Nanobody design against co-chaperonin GroES

The target is co-chaperonin GroES, with the sequence: MNIKPLADRVLILPAPAEEKTIGGIIIPDTAKEKPLKGEVVAVGHGTKDEEMVLKVGDTVLYGKYAGTELEVEGTKYLIMRQSDVLAILG

The starting nanobody, numbered sequentially along its chain, is: EVQLVESGGGLVQPGGSLRLSCAASGRTDSILRMGWFRQAPGKGRELVASIGIRSGITYYPDSVEGRFTISRDNAKRMVYLQMNSLRAEDTAVYYCAASSSAIPSGEYDYWGQGTQVTVSS

Predicted structure:
């Protein structure tokens, strides 16, 4: 099933993340965190006021709490507005 | 106009390892994601790993449980699948596939001929 983001939204595949365990205790330091990496896998058409500059295939950085999680066919994605994306790498 | 050629299949004992290779040729400039699929006898084709060609971002379904690793070498136009801790249920024909979509579970436009992997004691 394909997801088509509406307006200025984009669909992001997050890069894999791993938990860090110290002495058997997980110490989360993500609340004050560095941005996360992902791949743009679909883009909306844009709006009158927000032309799309993100393209499918872009590697991007986004904030840990940006976007809404969704799962499609066992795969987890994020959907967010283009303005929530912090940077294009590359 | 994209051609994919797999290699590296063979017979291996349970617990063993194999590394599959996929060479891509032709007009690959539109390819955003490559993946490995497998098809066991009497079963449908299933994705086992994929990688974004520009991003390097990987995706694995739960069925491989961290035993498989996909990697790429864009300079050589190669994609690899390292398979470790092989089990009898991993026996299948493994196919390399390529897509102009970045979606891991999306449609794949180009397919290789397949390489047989057989895990038996």
């Amino acid at each position: 099933m394909n997801i088509k983001p509406l307006a200025d939204r984009v669909l992001i595949l997050p890069a894999p993340a791993e938990e860090k365990t110290i002495g058997g205790i997980i110490i989360p330091d993500t609340a004050k965190e560095k941005p996360l990496k992902g791949e743009v896998v679909a883009v909306g058409h844009g709006t009158k006021d927000e032309e799309m500059v993100l393209k499918v295939g872009d590697t991007v950085l986004y904030g840990k709490y940006a976007g809404t999680e969704l799962e499609v066919e066992g795969t987890k994605y994020l959907i967010m507005r283009q303005s929530d994306v912090l940077a294009i790498l590359g | 106009e994209v051609q994919l050629v797999e290699s590296g299949g063979g017979l291996v004992q349970p617990g063993g390892s194999l590394r599959l290779s996929c060479a891509a040729s032709g007009r690959t400039d539109s390819i955003l994601r490559m993946g490995w699929f497998r098809q066991a006898p009497g079963k449908g084709r299933e994705l086992v790993a994929s990688i974004g060609i520009r991003s390097g971002i990987t995706y694995y379904p739960d069925s491989v449980e961290g035993r498989f690793t996909i990697s790429r070498d864009n300079a050589k136009r190669m994609v690899y699948l390292q398979m470790n801790s092989l089990r009898a249920e991993d026996t299948a024909v493994y196919y390399c596939a390529a897509s102009s979509s970045a979606i891991p579970s999306g449609e794949y436009d180009y397919w290789g001929q397949g390489t047989q992997v057989t895990v038996s004691s």

All structures and outcomes here are model predictions, and none has been checked by experiment.

The first variant changes the nanobody's Leu32 to Ile in CDR1, and Gly52 to Arg and Thr58 to Ile in CDR2. Leu32 grazes the target's Glu39, Val56 and Gly57, Gly52 grazes its Glu39, and Thr58 its Pro16. Predicted binding is greatly reduced relative to the parent sequence, meaning the best design so far. The model cannot place the variant reliably. Arginine may not fit where glycine sat, though any of the changes could be responsible.

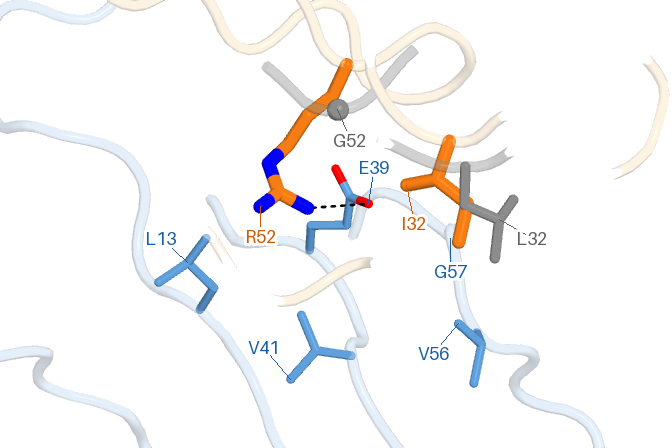
Gly52 to Arg and Leu32 to Ile near the target's Glu39 and Val56, with old side chains gray, new ones orange and target residues blue. Throughout, dashed lines are the polar contacts of just the one model drawn; the discussion ignores those that don't recur across predictions.

In CDR3, Ser101 is changed to Asn and Ile103 to Gln. Ser101 has no lasting target contact, while Ile103 rests against the target's Val41. Predicted binding is improved, and this becomes the parent sequence. Asn101 hydrogen-bonds to the target's Asn2. Gln103 lies against the target's Asn2, Ile3, Leu11, Val41 and Tyr77 and bonds to its Ile3 backbone, while the nanobody's Ser105 gains a backbone bond with the target's Met1. The amides probably help secure CDR3 to the target's N-terminus.

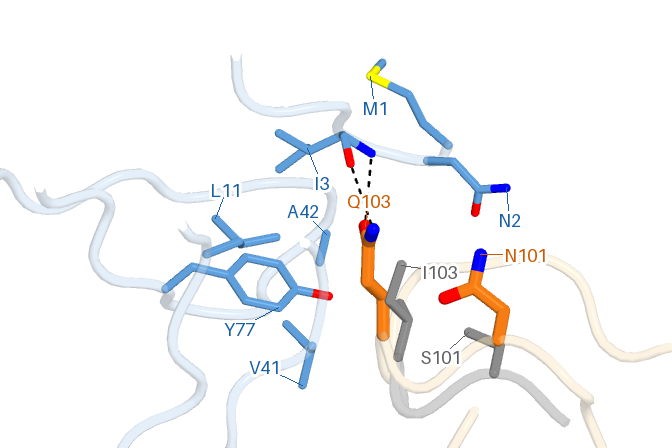
Ile103 to Gln and Ser101 to Asn beside the target's Asn2, Ile3 and Val41.

Another CDR3 variant changes Asn101 to Tyr, Pro104 to Tyr and Gly106 to Lys. Asn101 bonds to the target's Asn2, Pro104 sits against its Leu13, Thr75 and Tyr77, and Gly106 brushes its Met1 and Asn2. By the model, this variant is far less likely to bind. No dependable complex emerges, perhaps because the larger side chains crowd the loop.

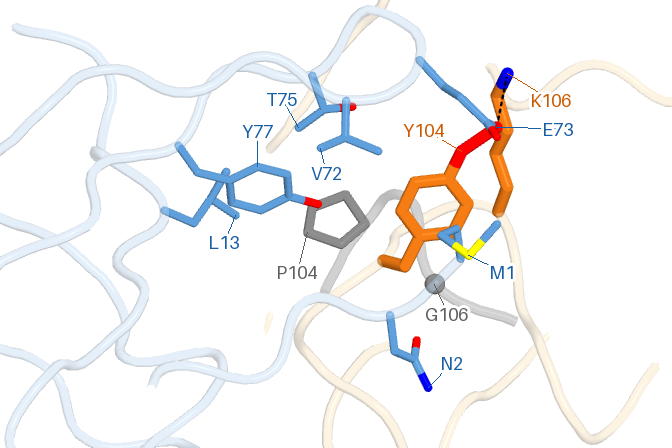
Pro104 to Tyr and Gly106 to Lys near the target's Asn2, Leu13 and Tyr77.

Next come Asn101 to Ser, Gln103 to Ile and Ser105 to Gly. The parent's Asn101 and Gln103 hold the target's N-terminal stretch, and Ser105 bonds to the target's Met1 and Tyr77. Predicted binding is reduced. Ser101 has no stable partner, Ile103 keeps only the target's Val41, and Gly105 merely skims its Glu73 and Tyr77. Losing the N-terminal hydrogen bonds is the likely cost.

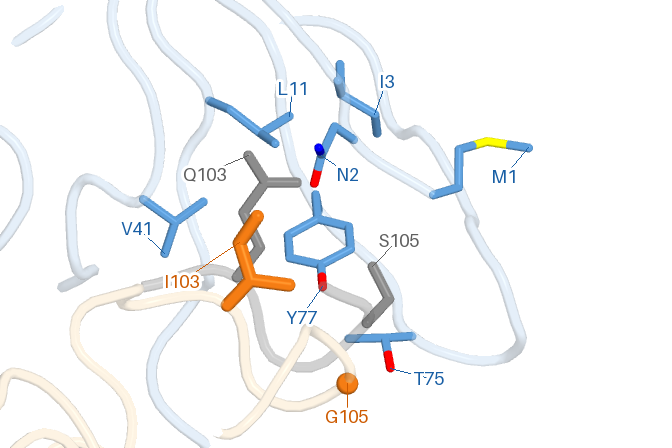
Gln103 to Ile and Ser105 to Gly with the target's Met1, Ile3, Val41 and Tyr77.

In CDR2, Ser55 is changed to Gly and Ile57 to Leu. Ser55 hydrogen-bonds to the target's Glu39, and Ile57 lies against its Ala15, Gly38 and Glu39. Predicted binding is sharply reduced, and the model settles on no reliable placement. Glycine lacks the hydroxyl and leucine branches differently, so either could weaken this patch.

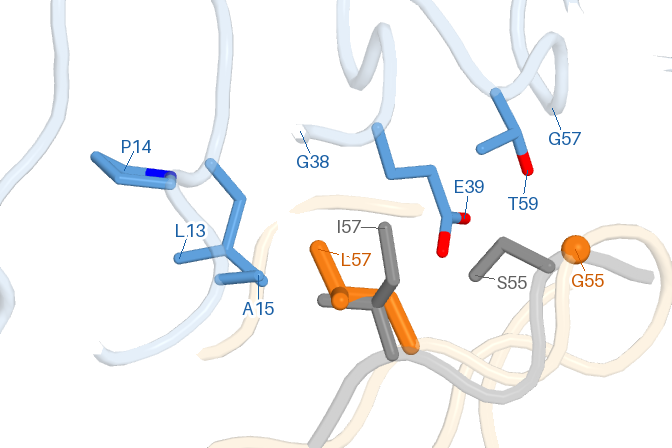
Ile57 to Leu and Ser55 to Gly around the target's Ala15, Gly38 and Glu39.

Ser55 to Arg is then tried alone, replacing the same partner of the target's Glu39. The variant is much less likely to bind, by the model, and has no trustworthy bound structure. Although arginine could pair with glutamate, the nanobody's Arg33 already does so, and the site probably suits a small side chain.

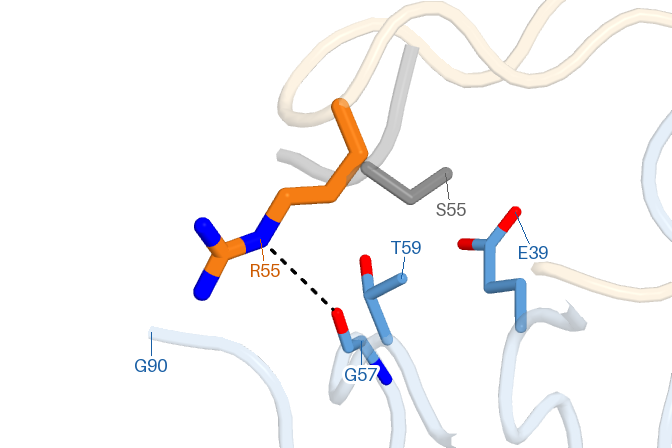
Ser55 to Arg near the target's Glu39, Gly57 and Thr59.

A further CDR2 variant combines Gly52 to Pro, Thr58 to Gln and Tyr59 to Gln. Gly52 and Thr58 are marginal contacts, whereas Tyr59 leans on the target's Leu13 and Thr75 and bonds to its Gly74 backbone. Predicted binding is greatly reduced, with no reliable docking. Proline may distort the backbone, or the aromatic ring may be missed.

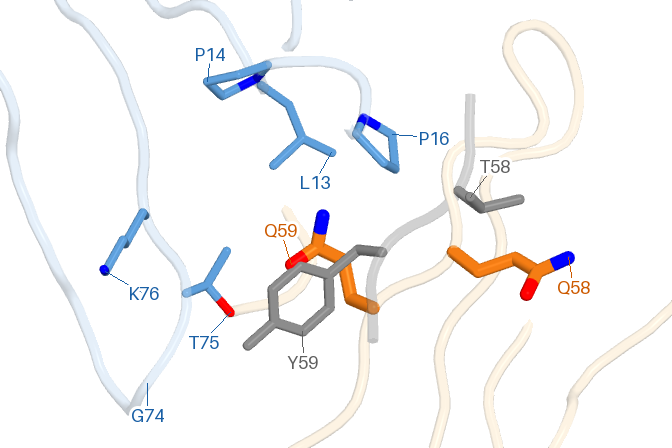
Tyr59 to Gln and Thr58 to Gln near the target's Leu13, Pro16 and Thr75.

Tyr59 to His, on its own, replaces the ring that meets the target's Leu13, Gly74 and Thr75. The model rates this variant more likely to bind, and it becomes the parent sequence. His59 touches and hydrogen-bonds to the target's Thr75, and the nanobody's Ile57 now reaches the target's Leu13. The smaller polar ring may let CDR2 sit more snugly.

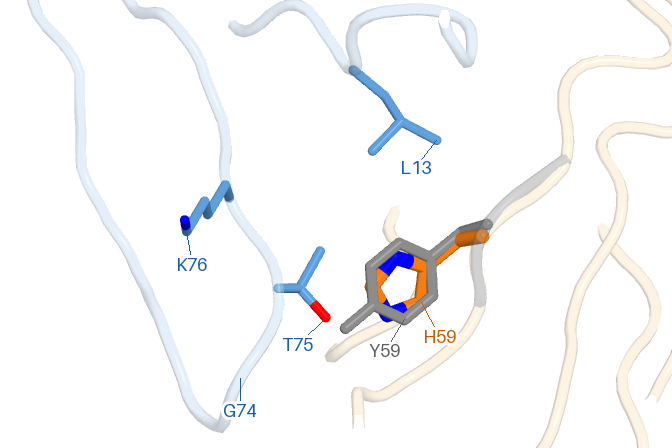
Tyr59 to His beside the target's Leu13, Gly74 and Thr75.

Back in CDR3, the changes are Ala102 to Gly, Gln103 to Ser and Ser105 to Val. Ala102 touches the target's Val41, Gln103 spans its Asn2, Ile3, Leu11, Val41 and Tyr77, and Ser105 bonds to its Met1 and Tyr77. Predicted binding is much reduced. The new residues make only glancing contact, and the nanobody's Asn101 loses its bond too. The shorter side chains and missing hydroxyl at 105 probably loosen the whole loop.

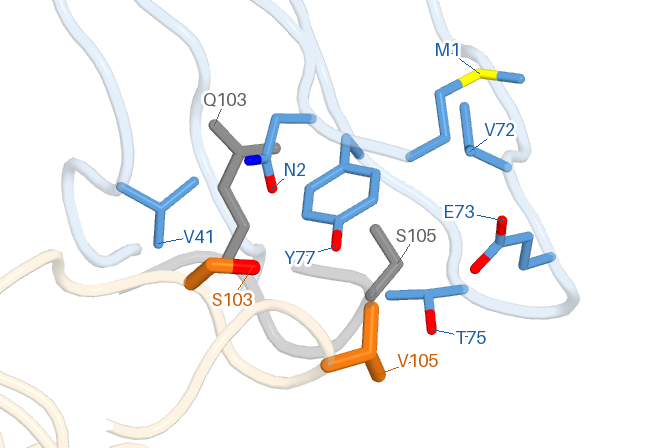
Gln103 to Ser and Ser105 to Val near the target's Asn2, Val41 and Tyr77.

Arg54 to Tyr and Thr58 to Ala in CDR2 are combined with Gln103 to Ser. Arg54 skims the target's Val56, Gly57 and Asp58, Thr58 skims its Pro16, and Gln103 bonds to its Ile3 backbone. By the model, binding is far less likely, and the complex is poorly defined. Serine is probably too short to replace glutamine, although Tyr54 may also contribute.

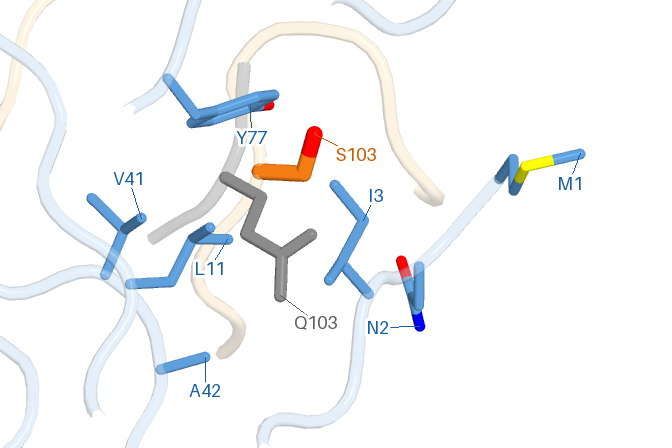
Gln103 to Ser near the target's Ile3, Leu11 and Val41, with the variant laid onto the parent's pose.

The next variant changes Ser55 to Tyr and Pro104 to Phe. Ser55 bonds to the target's Glu39, and Pro104 nestles against its Leu13, Thr75 and Tyr77. Predicted binding is strongly reduced, and no convincing placement is found. Aromatic rings may be too bulky for one or both sites.

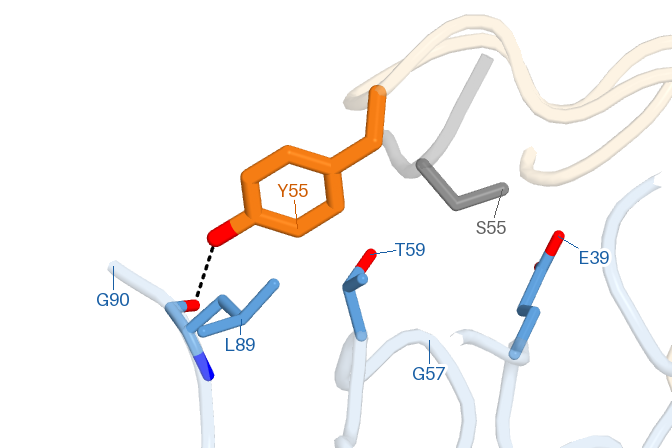
Ser55 to Tyr near the target's Glu39, Gly57 and Thr59.

Leu32 to Ile is paired with Ser105 to Asn. Leu32 now rests on the target's Val56, and Ser105 bonds to its Met1 and Tyr77. This variant is less likely to bind, by the model. Ile32 keeps its contact, while Asn105 retains the backbone bond to the target's Met1 but trades Tyr77 for Thr75 and the Val72 backbone. The nanobody's Ile57, Gln103 and Pro104 lose some packing, which may outweigh the new bonds.

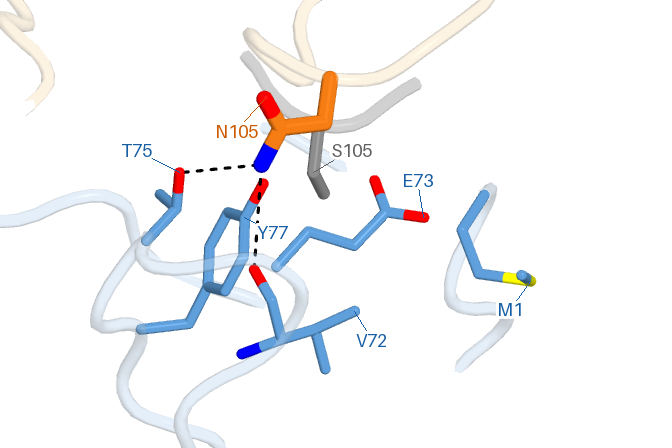
Ser105 to Asn among the target's Met1, Val72, Thr75 and Tyr77.

Changes across the CDRs follow: Arg33 to Asp, Gly52 to Val and Glu107 to Asp. Arg33 forms a salt bridge with the target's Glu39, Gly52 lies near that glutamate, and the Glu107 backbone bonds to the target's Asn2. Predicted binding is greatly reduced, leaving no credible complex. Asp33 would replace attraction with repulsion, a plausible cause that this variant does not isolate.

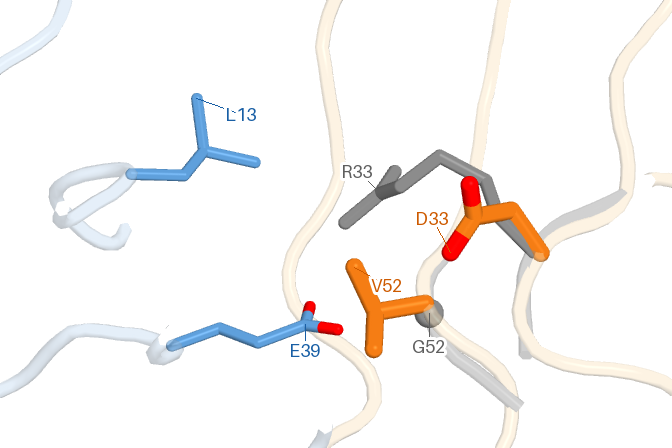
Arg33 to Asp and Gly52 to Val near the target's Leu13 and Glu39, with the variant laid onto the parent's pose.

Thr58 to Ala, Pro104 to Val and Ser105 to Asn are made together. Thr58 grazes the target's Pro16, Pro104 contacts its Leu13, Thr75 and Tyr77, and Ser105 bonds to its Met1 and Tyr77. Predicted binding is improved, and all three changes enter the parent sequence. Ala58 remains peripheral. Val104 lies against the target's Leu13 and Thr75 and bonds to its Tyr77 through the backbone, where valine has an NH that proline lacks. Asn105 bonds to the target's Met1 and Thr75 and touches its Glu73. Since Asn105 fared worse alongside Ile32 and Pro104, its value probably depends on the accompanying residues.

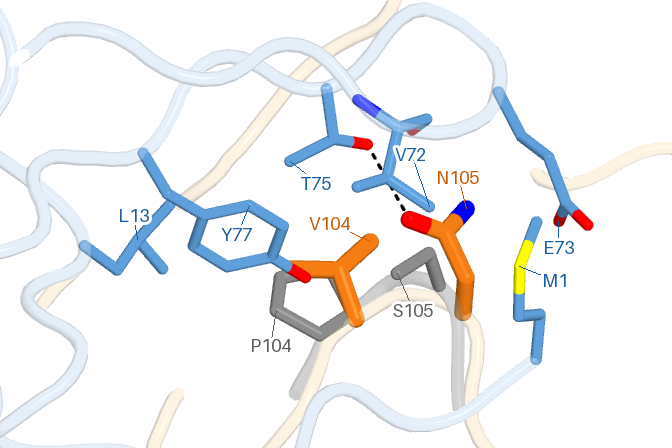
Ser105 to Asn and Pro104 to Val with the target's Leu13, Glu73, Thr75 and Tyr77.

Gln103 to Ile and Asn105 to Gly come next. Gln103 meets the target's Asn2, Ile3, Leu11 and Val41, and Asn105 its Met1, Glu73 and Thr75. The model finds binding much less likely. Ile103 still touches the target's Ile3 and Val41, but Gly105 makes only faint contact. Both positions lose their hydrogen bonds, which hydrophobic packing apparently cannot replace.

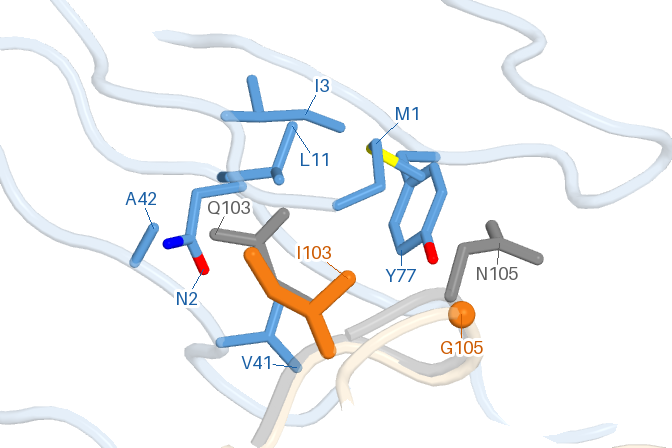
Gln103 to Ile and Asn105 to Gly near the target's Met1, Ile3 and Val41.

Another variant has Arg33 to Val, Ser55 to Asn and Asn105 to Phe. Arg33 and Ser55 both hold the target's Glu39, while Asn105 bonds to its Met1 and Thr75. Predicted binding is heavily reduced, and the nanobody shifts position. Val33 has no consistent contact, Asn55 bonds to the target's Glu39 and Gly57, and Phe105 settles against its Ile3, Leu11, Val41 and Tyr77. These gains seem not to repay the lost salt bridge and the packing lost at the nanobody's Ile57 and His59.

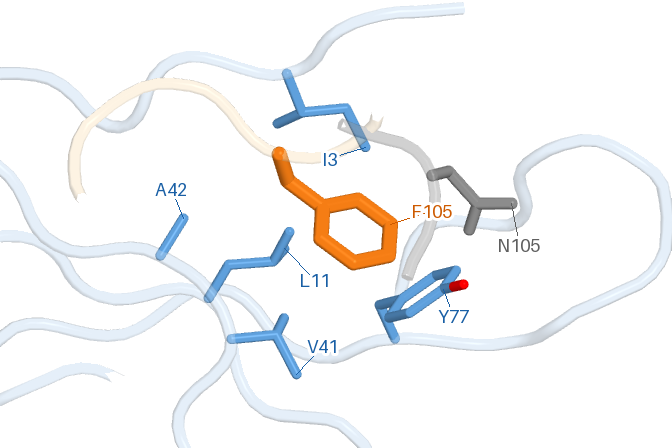
Asn105 to Phe near the target's Ile3, Leu11, Val41 and Tyr77, with the parent laid onto the new pose.

Arg33 to Phe, Ser55 to Asp and Ala102 to Ser are tried together. Arg33 and Ser55 engage the target's Glu39, and Ala102 its Val41. By the model, this variant is far less likely to bind, and its position is uncertain. Removing a positive charge and adding a negative one beside the glutamate is probably costly.

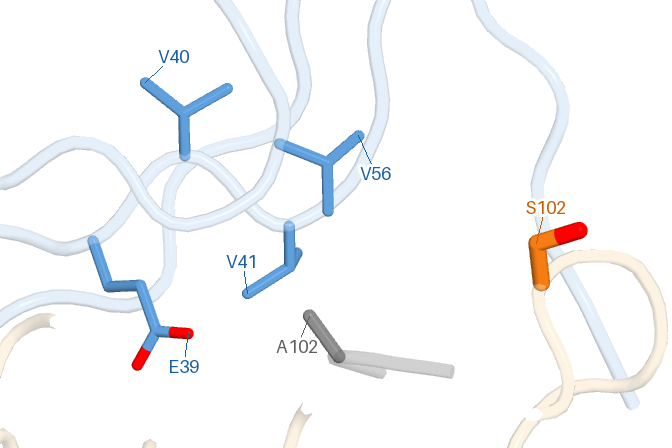
Ala102 to Ser near the target's Glu39 and Val41, with the variant laid onto the parent's pose.

Ser30 to Asp in CDR1 accompanies Ser100 to Thr and Gly106 to Val in CDR3. Neither serine has a persistent target contact, and Gly106 only brushes the target's Asn2. Predicted binding is improved, making this the parent sequence. Val106 now presses against the target's Asn2, which also gains a hydrogen bond from the nanobody's Gln103. A firmer hold there could explain the gain. Asp30 and Thr100 make no steady contact, so their part is unclear.

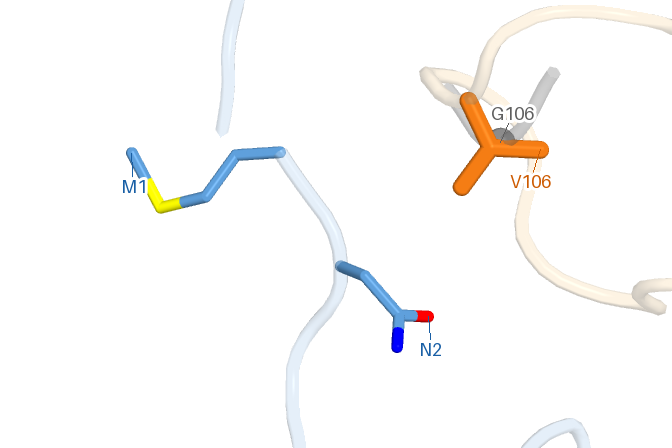
Gly106 to Val beside the target's Met1 and Asn2.

Leu32 to His, Ser55 to Gln and Asn105 to Asp are then combined. Leu32 grazes the target's Glu39 and Val56, Ser55 bonds to its Glu39, and Asn105 contacts its Met1, Glu73 and Thr75. Predicted binding is greatly reduced. His32 rests on the target's Val56, and Gln55 and Asp105 preserve their predecessors' contacts. However, Asp105 brings a negative charge close to the target's Glu73, and repulsion may account for part of the loss.

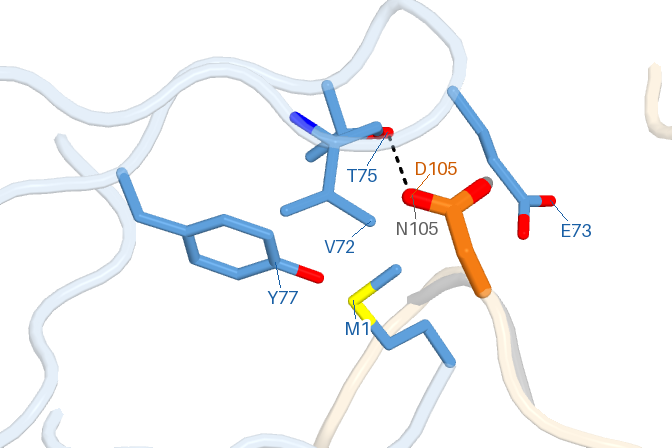
Asn105 to Asp near the target's Met1, Glu73 and Thr75.

The best design carries Ser30 to Asp, Thr58 to Ala, Tyr59 to His, Ser100 to Thr, Ser101 to Asn, Ile103 to Gln, Pro104 to Val, Ser105 to Asn and Gly106 to Val. Its interface is confidently modelled, and its predicted binding is much improved over the start.

Its sequence is: EVQLVESGGGLVQPGGSLRLSCAASGRTDDILRMGWFRQAPGKGRELVASIGIRSGIAHYPDSVEGRFTISRDNAKRMVYLQMNSLRAEDTAVYYCAASTNAQVNVEYDYWGQGTQVTVSS

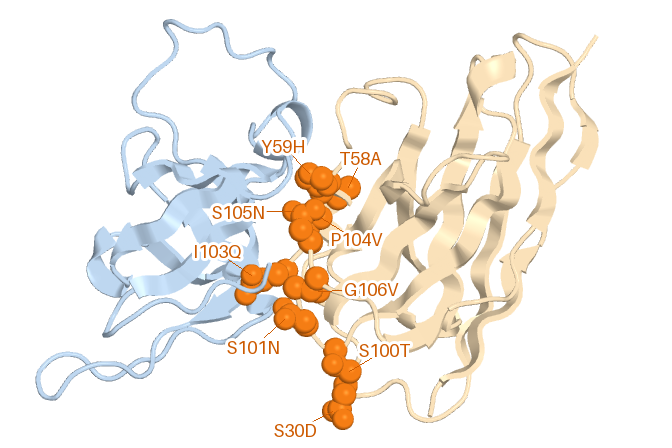
The whole complex, with the target pale blue, the nanobody pale orange and side chains that differ from the start as orange spheres.

Around the target's Glu39, the predictions favor a positive charge at nanobody position 33, a small hydroxyl at 55 and isoleucine at 57. Arg54 adds a bond to the target's Val56 backbone, and histidine at 59 suits the target's Leu13 and Thr75. In CDR3, they favor neutral amides at 101 and 103 to engage the target's Asn2 and Ile3, and at 105, alongside Val104, to reach its Thr75. Compact hydrophobic residues at 102, 104 and 106 cover the target's Val41, Leu13 and Asn2 respectively.

The predictions disfavor acidic residues near the target's Glu39 or Glu73, aromatic rings at nanobody position 104, isoleucine or serine at 103, and replacing Arg33, Gly52 or Ser55. Of these, only Ser55 to Arg is tested alone, so the rest are inferences from combined changes.